# Designing an antibody Fv against a PepSY domain

The target is a PepSY domain-containing protein from Alicyclobacillus.

Target sequence: MNSSVQVSREALRAAFLASREAYTKKLQKYAKCSPSEAKKVIESAHPNMKIDNLELRNIRTNLVYMATAENDDNRFLVVIDAGNAKVLLDRPLPTHHERVFAGG

Starting Fv, numbered sequentially along its heavy (H:) and light (L:) chains: VH: DVQLQESGPGLVKPSQSLSLTCTVTGYSITSTTYWNWIRQFPGNELEWMGYIFSSGSTLYNPSLKSRISITRDTSKNQFFLQLNPVTTEDTATYYCARRDPSLEEDDYWGQGTLVTVSA VL: DIKMTQSPSLMSASPGEKVTMTCSASSSISYVYWYQQKPRSSPKPWIYLTSSLASGVPARFSGSGSGTSYSLTISSMEAEDAATYYCQQYSGSSYTFGAGTKLEIK

Computed backbone of the complex, before any changes:
Amino acid sequence: MNSSVQVSREALRAAFLASREAYTKKLQKYAKCSPSEAKKVIESAHPNMKIDNLELRNIRTNLVYMATAENDDNRFLVVIDAGNAKVLLDRPLPTHHERVFAGG
Amino acid sequence: DVQLQESGPGLVKPSQSLSLTCTVTGYSITSTTYWNWIRQFPGNELEWMGYIFSSGSTLYNPSLKSRISITRDTSKNQFFLQLNPVTTEDTATYYCARRDPSLEEDDYWGQGTLVTVSA
Amino acid sequence: DIKMTQSPSLMSASPGEKVTMTCSASSSISYVYWYQQKPRSSPKPWIYLTSSLASGVPARFSGSGSGTSYSLTISSMEAEDAATYYCQQYSGSSYTFGAGTKLEIK
């Protein structure tokens, strides 16, 4: 069965990603702290580590920034309250190295 | 004002367990901060031992990982250090300290408690 | 683990002199912390994140540095500044202190 409109998998993925980006941009207006403020708090919590994947998320009505902080030896999931910049969660994770060897 | 007060036995025998309490007043230990244990040896070298984060997750100094436990009792607004077993090399002044990564408030350290490990 | 080496281990300064002490990291880092400790007292937070003064720290204090080299500077020594100063870094579970610089008043 063919519809009157056919959309490639590439086009569907692009539309989905653009919709997610637009939704995230709208969420930003409700955040009382900026991404740069959240990053500074994560840097203060884990000052000498690489911060990756900083993303504003809405989780069960809780607006938060999520990121990882990592180096060769340690990795952490860090969650920041987008309203007051407090650290809500700081959880040790297996490093990429540990995950590879644990799997093998 | 926030205050941290260490308490526990000042003398412990080798091979036994060291247990200390940090009593926190003026601030809830469930507020979003890091609750640390640090010790200072005779000769003044400082060593971070570990923390418990306000959600209950812990991080330990790898050199102590097999011997250390940090726990809390939120109803008493206290957190605890257990080090087991101890040797005379664990003789030190033990401090508890709060670290606020938002830097809205300064860190606070307790006054310290001396623990001597001796036969 | 990142070793922090402080220099000098002991120094003296007259009132009004500029004081500079250093803290070297065994590998490149972005931030260090400084503590002041006087006899029979706990260490006091003094400088956060390399250069941010803790509350109540006199403006004559400053911190600077990057990479492996960091310093604490007192623009004009006062008698109350006599103390031992410790630097610290933390990265993951690596929380390490320097051995301290004891600063005496002449």
């Amino acid at each position: 069965m063919n519809s009157s409109v056919q959309v490639s998998r590439e086009a569907l993925r692009a539309a989905f990603l653009a919709s997610r980006e637009a939704y995230t941009k709208k969420l930003q207006k409700y955040a009382k702290c900026s991404p740069s403020e959240a990053k500074k708090v994560i840097e203060s919590a884990h000052p000498n580590m690489k911060i990756d994947n900083l993303e504003l998320r809405n989780i069960r009505t809780n607006l938060v920034y999520m990121a990882t902080a990592e180096n060769d030896d340690n990795r952490f999931l860090v969650v920041i309250d987008a309203g007051n910049a407090k650290v809500l969660l700081d959880r040790p994770l297996p490093t990429h190295h540990e995950r590879v060897f644990a799997g093998g | 004002d926030v205050q941290l007060q260490e308490s526990g036995p000042g003398l412990v025998k080798p091979s036994q367990s060291l247990s200390l309490t940090c009593t926190v007043t003026g601030y809830s230990i469930t507020s979003t901060t890091y609750w640390n244990w640090i010790r200072q040896f005779p000769g003044n070298e400082l060593e971070w031992m570990g923390y418990i984060f306000s959600s209950g997750s812990t991080l330990y100094n790898p050199s102590l990982k097999s011997r250390i436990s940090i726990t809390r009792d939120t109803s008493k607004n206290q957190f605890f250090l257990q080090l087991n077993p101890v040797t005379t090399e664990d003789t030190a002044t033990y401090y508890c300290a709060r670290r606020d990564p938002s830097l809205e408030e300064d860190d606070y350290w307790g006054q310290g408690t001396l623990v001597t490990v001796s036969a | 683990d990142i070793k922090m080496t402080q220099s000098p281990s002991l120094m003296s300064a007259s009132p009004g002199e500029k004081v500079t002490m250093t803290c070297s990291a065994s590998s490149s880092i972005s931030y260090v912390y400084w503590y002041q400790q006087k006899p029979r007292s706990s260490p006091k937070p003094w400088i956060y994140l390399t250069s941010s003064l803790a509350s109540g720290v006199p403006a004559r204090f400053s911190g600077s540095g990057s990479g492996t080299s960091y310093s604490l500077t007192i623009s004009s020594m006062e008698a109350e500044d006599a103390a031992t100063y410790y630097c610290q870094q933390y990265s993951g579970s690596s929380y390490t202190f320097g051995a301290g610089t004891k600063l005496e008043i002449k």

All structures and outcomes here are computed predictions, not laboratory measurements.

## Round 1

What follows from replacing Y to R at position H:34, L to W at H:59 and R to I at H:99?

Result: A large predicted loss, so the starting design remains the parent sequence. In the parent, H:Y34 rests against target A45 and D90 and hydrogen-bonds to D90, H:L59 meets target F76, and H:R99 bonds to the backbone of target S44 and A45. Isoleucine cannot make such side-chain bonds, but the variant has no reliable placement and no single replacement can be blamed.

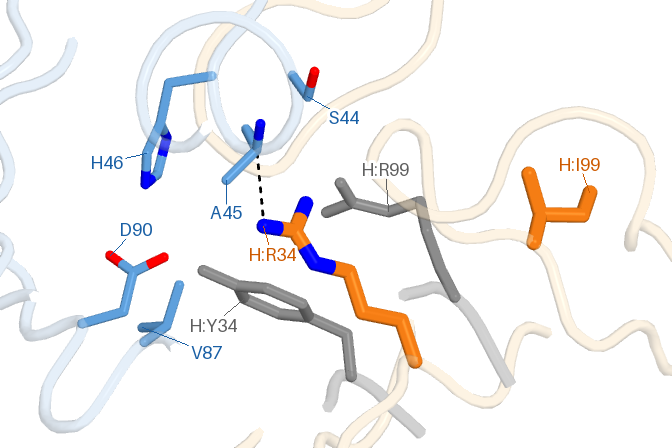
Y to R at H:34 and R to I at H:99 near target S44, A45 and D90, with old side chains gray, new ones orange and target residues blue. Here and below, any dashes link polar atoms that lie close in one sampled model; the text goes by what most predictions agree on, which may be fewer bonds.

## Round 2

How does S to Y at position L:91, in CDR-L3, fare?

Result: It is predicted to impair binding and is dropped. Serine bonds to target N71 and the backbone of N48. Tyrosine keeps the N71 bond but loses the one to N48, and L:S93 loses a bond to target N74. Despite added heavy-chain contacts, the ring seems to fit poorly among these asparagines.

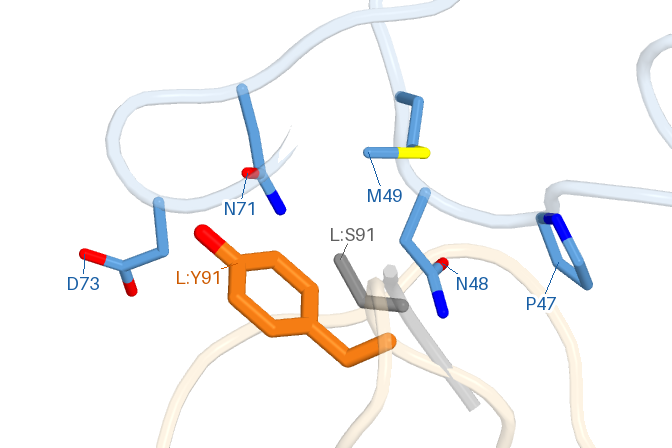
S to Y at L:91, with target N48 and N71.

## Round 3

What comes of S to F at position H:54, S to T at H:57 and Y to K at L:90?

Result: A predicted gain makes this the parent sequence. H:F54 reaches target L88, which serine did not, and H:T57 trades a bond to the backbone of target D90 for contact with P92. L:K90, like the tyrosine, lies against target P47 and bonds to N48 through its backbone. Added nonpolar contact along the strand may help, though no replacement is isolated.

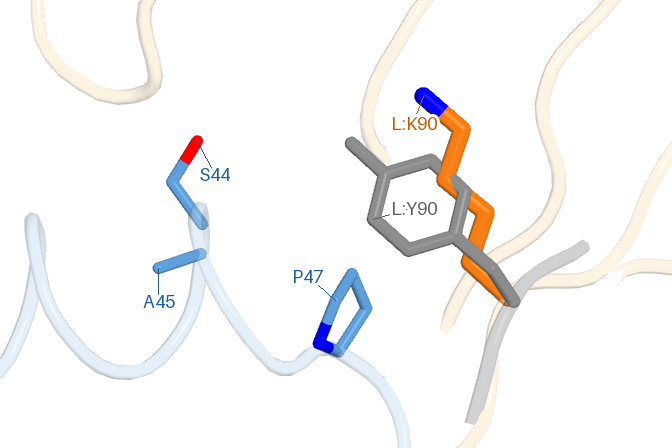
Y to K at L:90, with target S44, A45 and P47.

## Round 4

What does T to G at position H:32, in CDR-H1, do?

Result: The replacement is predicted to improve binding and is carried forward. Threonine leans on target K86, whereas glycine makes no lasting contact. The contacts do not explain the gain; glycine may let the loop settle more comfortably.

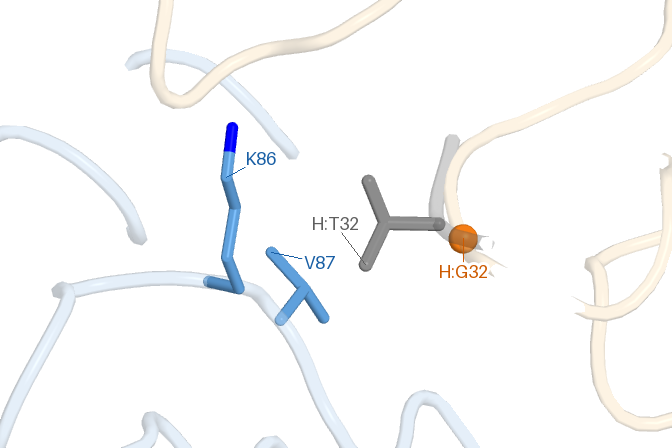
T to G at H:32, with target K86 and V87.

## Round 5

How does the design respond to F to Y at position H:53, D to W at H:100 and I to S at L:29?

Result: Binding is predicted to be severely impaired, and the parent sequence stays. In the parent, H:F53 covers target V87 through D90, H:D100 forms a salt bridge with target K86, and L:I29 touches target N48. The variant cannot be placed reliably. Losing the charge pair or burying a hydroxyl against a largely nonpolar stretch could each contribute.

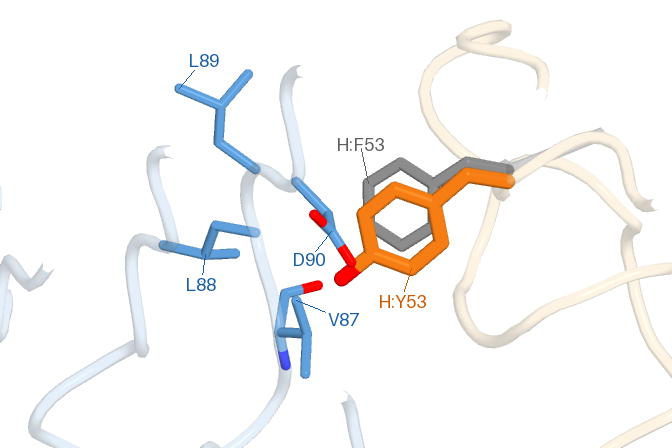
F to Y at H:53, overlaid on the parent's pose, with target V87 through D90.

## Round 6

What about I to D at position H:29, I to L at L:29 and S to Y at L:91?

Result: The set is rejected after a large predicted loss. H:D29 only grazes target K86, L:L29 loosens contact with target N48, and L:Y91 lies against N48 and N71 without serine's hydrogen bonds. H:P101 and H:S102 also lose bonds to target S44 and K86. Round 2 makes the tyrosine a likely contributor.

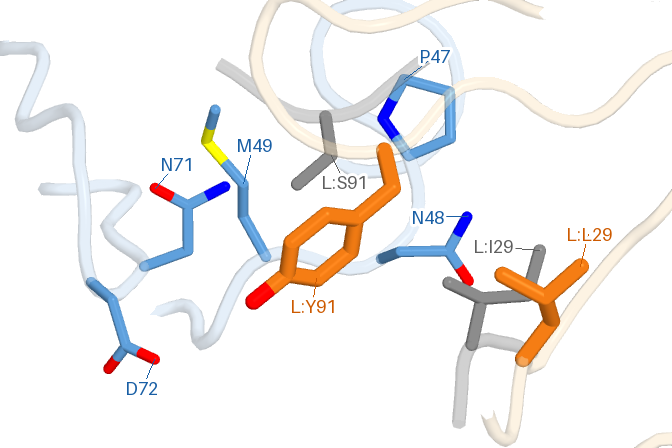
S to Y at L:91 and I to L at L:29, with target P47, N48 and N71.

## Round 7

What is the effect of L to I at position H:103, E to D at H:104 and S to L at L:93?

Result: These replacements are predicted to impair binding and are not kept. The heavy-chain pair only brushes target K86 and K40. L:L93 keeps the backbone bond to target N74 and adds side-chain contact, while H:T57 leaves target P92. Leucine may suit a polar neighbor poorly, but the cause is unclear.

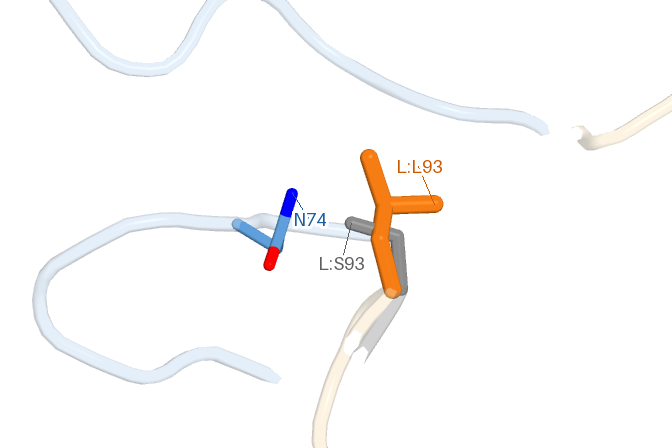
S to L at L:93, with target N74.

## Round 8

How do L to A at position H:59, D to N at H:100 and S to Y at L:91 perform together?

Result: They bring a large predicted loss and are discarded. Alanine no longer reaches target F76, neutral asparagine gives up the salt bridge to target K86, and tyrosine again forfeits the bonds to target N48 and N71. Any of these could matter.

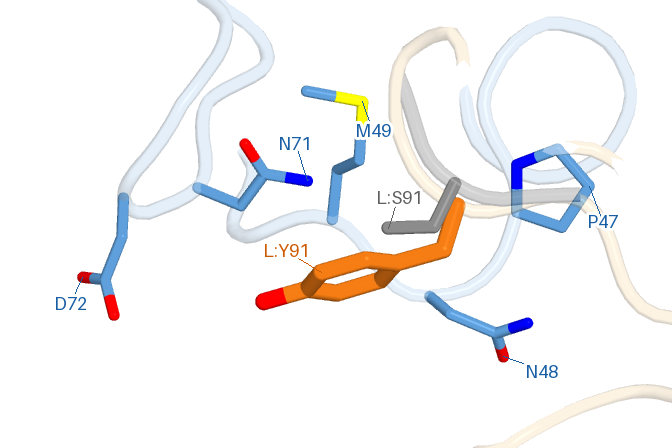
S to Y at L:91, with target P47, N48 and N71.

## Round 9

What happens with I to D at position H:29, I to L at L:29 and Y to R at L:95?

Result: Binding is predicted to improve, and all three enter the parent sequence. H:D29 makes no lasting contact, and L:L29 still meets target N48. Where tyrosine only skimmed target A45, L:R95 bonds to its backbone, plausibly because arginine suits a free carbonyl at the helix end. Nearby, H:Y34 regains contact with A45 and H:P101 reaches target V41, although H:F54 leaves L88. Round 6 shares both position 29 replacements, so the contrast points to gaining L:R95, keeping L:S91, or both.

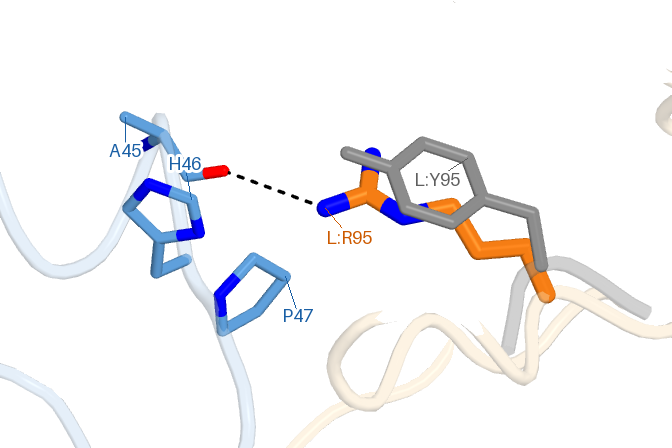
Y to R at L:95, with target A45, H46 and P47.

## Round 10

How does S to Y at position L:91 fare on its own in this parent sequence?

Result: A predicted loss, so serine stays. Here serine only brushes target P47, N48, N71 and N74, while tyrosine presses against N48 and N71. With no steady serine bond to lose, the ring's bulk looks a better explanation than hydrogen bonding alone.

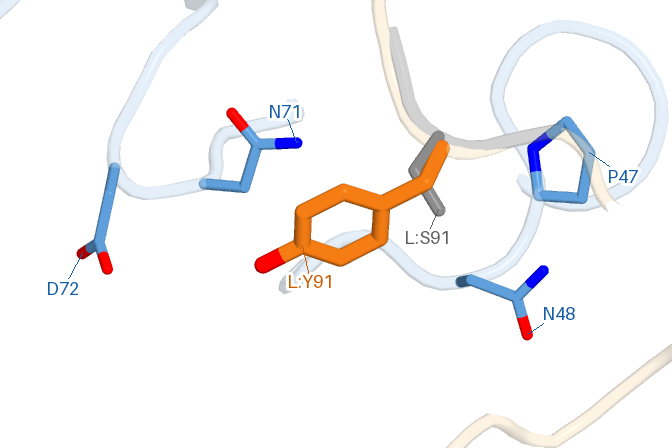
S to Y at L:91, with target N48, N71 and D72.

## Round 11

What follows from G to L at position H:32, T to Y at H:57 and Y to M at L:33?

Result: The combination is predicted to impair binding greatly and is dropped. In the parent, H:G32 sits lightly by target V87, H:T57 touches P92 and again bonds to the D90 backbone, and L:Y33 lies against target P47. The variant has no dependable pose; crowding or the loss of a ring against proline may be responsible.

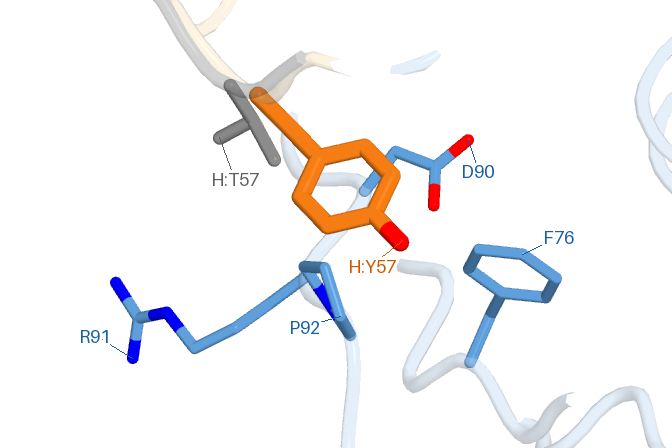
T to Y at H:57, overlaid on the parent's pose, with target D90 and P92.

## Round 12

What does S to N at position L:30, in CDR-L1, do?

Result: Predicted binding is essentially unchanged, and serine is retained. Both residues bond to target N48 through their backbone, which probably makes the side chain less important.

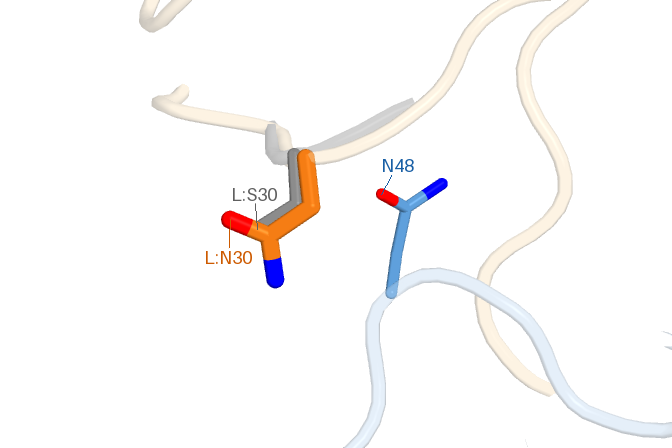
S to N at L:30, with target N48.

## Round 13

What comes of Y to L at position H:34, Y to G at H:51 and R to T at H:99?

Result: A large predicted loss leaves the parent sequence in place. Leucine cannot reproduce the H:Y34 bond to target D90, threonine probably falls short of target S44, and glycine removes a ring that skims target H46, F76 and D90. These remain inferences, since no reliable pose emerges.

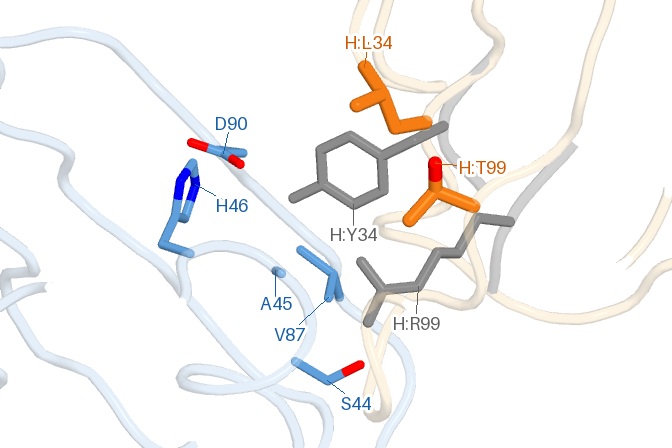
Y to L at H:34 and R to T at H:99, overlaid on the parent's pose, with target S44, A45 and D90.

## Round 14

How do S to R at position H:31, D to K at H:100 and P to I at H:101 fare?

Result: They are predicted to impair binding sharply and are rejected. In the parent, H:S31 grazes target K86, H:D100 pairs with it, and H:P101 rests on the helix at target V41, S44 and A45. The variant's placement is uncertain, but positive charges near K86 could repel it, and losing proline could loosen CDR-H3.

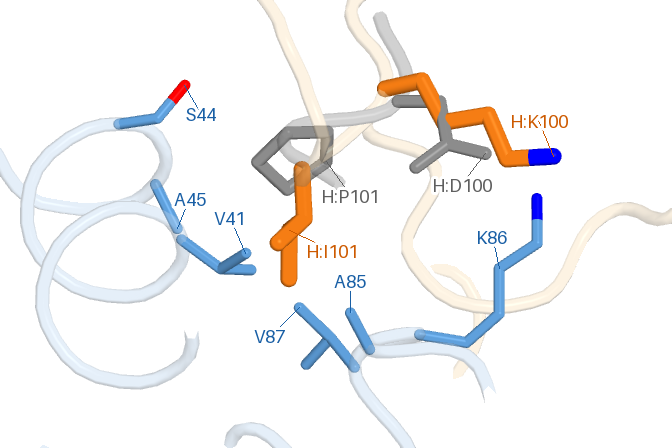
P to I at H:101 and D to K at H:100, overlaid on the parent's pose, with target V41, S44, A45 and K86.

## Round 15

What about G to T at position H:32, L to I at L:29 and S to Y at L:91?

Result: The predicted loss is large, and none is kept. H:T32 touches target K86 and V87, L:I29 eases away from target N48, and L:Y91 presses on N48 and N71. The threonine and tyrosine are each disfavored alone in earlier rounds, so their costs may add.

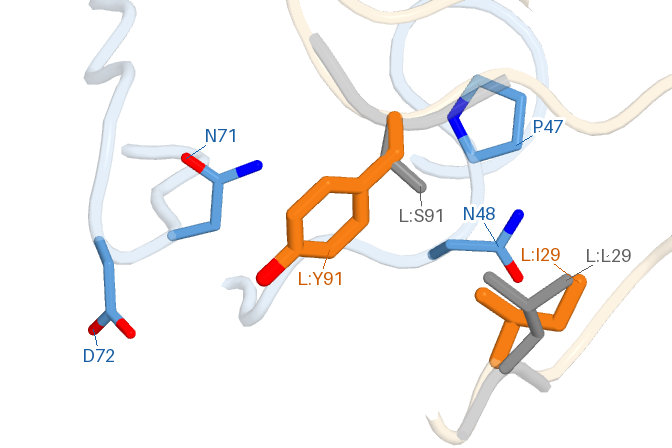
S to Y at L:91 and L to I at L:29, with target N48 and N71.

## Round 16

What is the effect of S to T at position H:31, in CDR-H1?

Result: No appreciable change in binding is predicted, so the parent sequence stands. Threonine makes firmer contact with target K86, H:G32 gains a backbone bond with target V87, and H:F54 returns to L88. These extra contacts bring no evident benefit.

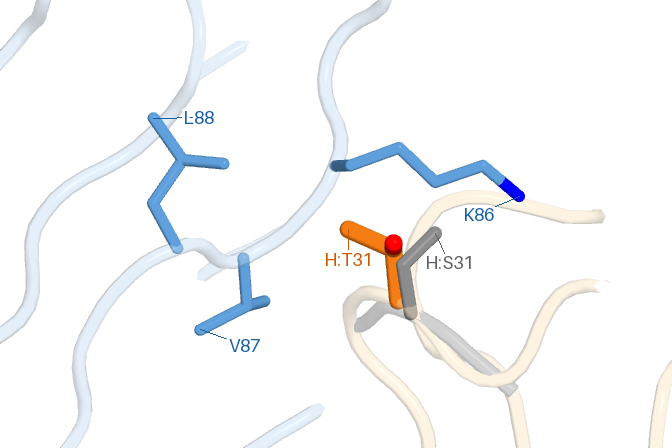
S to T at H:31, with target K86, V87 and L88.

## Round 17

How does the design respond to T to S at position H:57, P to A at H:101 and K to Y at L:90?

Result: Binding is predicted to be impaired, and the set is dropped. H:S57 keeps the bond to target D90 but loses P92, H:A101 loses target V41, and L:Y90 matches lysine's contacts. Elsewhere CDR-H3 gains contacts with target E37, V41 and S44 but loses the K86 salt bridge, suggesting that proline helps hold the loop's shape.

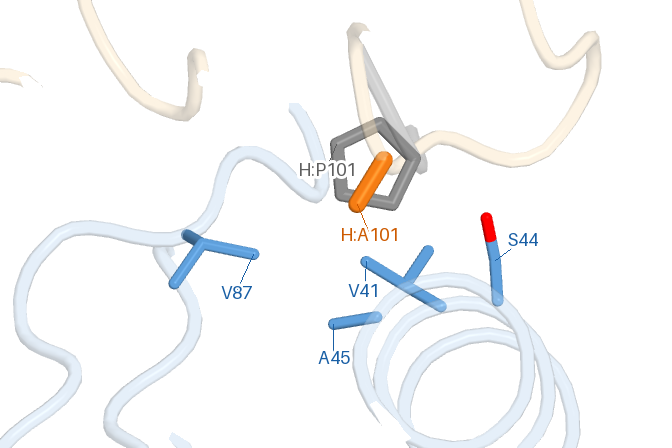
P to A at H:101, with target V41, S44 and A45.

## Round 18

What does Y to T at position H:34, in CDR-H1, do?

Result: This replacement alone gives a large predicted loss and is rejected. No reliable pose remains. Threonine has a hydroxyl but probably lacks the reach to touch target A45 and bond to D90 as tyrosine does. Losing this tyrosine may also account for much of rounds 1 and 13.

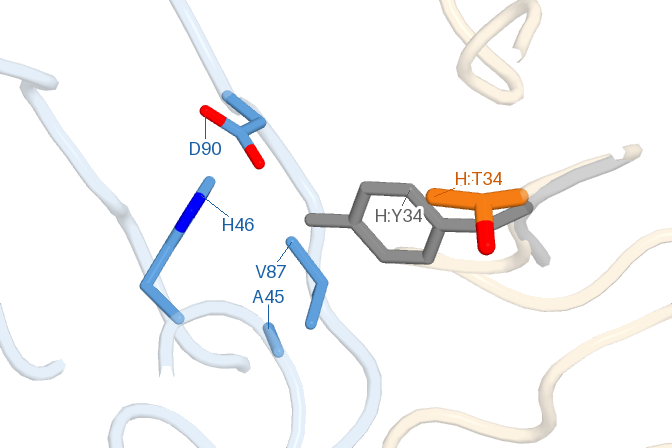
Y to T at H:34, overlaid on the parent's pose, with target A45 and D90.

## The best design

The round 9 design is best overall, with a confidently modelled interface and a large predicted gain over the start. It carries H:D29, H:G32, H:F54, H:T57, L:L29, L:K90 and L:R95.

Final sequence: VH: DVQLQESGPGLVKPSQSLSLTCTVTGYSDTSGTYWNWIRQFPGNELEWMGYIFFSGTTLYNPSLKSRISITRDTSKNQFFLQLNPVTTEDTATYYCARRDPSLEEDDYWGQGTLVTVSA VL: DIKMTQSPSLMSASPGEKVTMTCSASSSLSYVYWYQQKPRSSPKPWIYLTSSLASGVPARFSGSGSGTSYSLTISSMEAEDAATYYCQQKSGSSRTFGAGTKLEIK

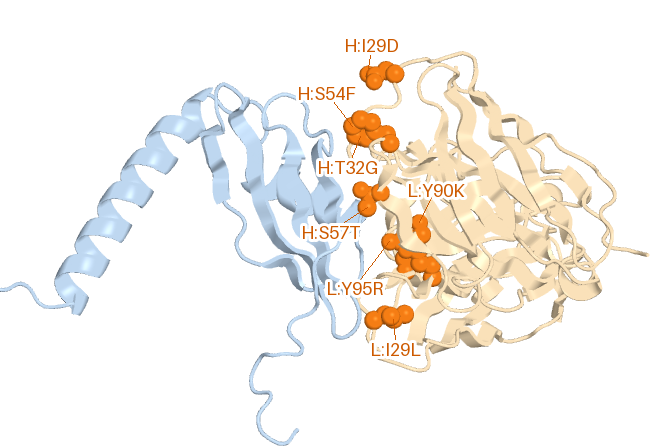
The final complex, with the target pale blue, the binder pale orange and side chains that differ from the start as orange spheres.

## What the target wants

The clearest predicted preferences, from single replacements, are tyrosine at H:34 bridging target A45 and D90, glycine over threonine at H:32, and small serine over tyrosine at L:91 beside target N48 and N71.

Grouped replacements give less certain guidance. Along the target's strands, the predictions favor nonpolar contact from H:F53 on V87 through D90, H:T57 on P92 and H:L59 on F76. At the helix they favor long hydrogen-bond donors, H:R99 and L:R95, for S44 and A45, with compact H:P101 alongside. Target K86 appears to want acidic H:D100. Target P47 is met by L:Y33 and L:K90, while N48 is held largely by light-chain backbone bonds.

The predictions argue against removing the H:34 tyrosine, putting a ring at L:91 and, more tentatively, placing positive charge near target K86. Extra contact alone is no guarantee of a predicted gain.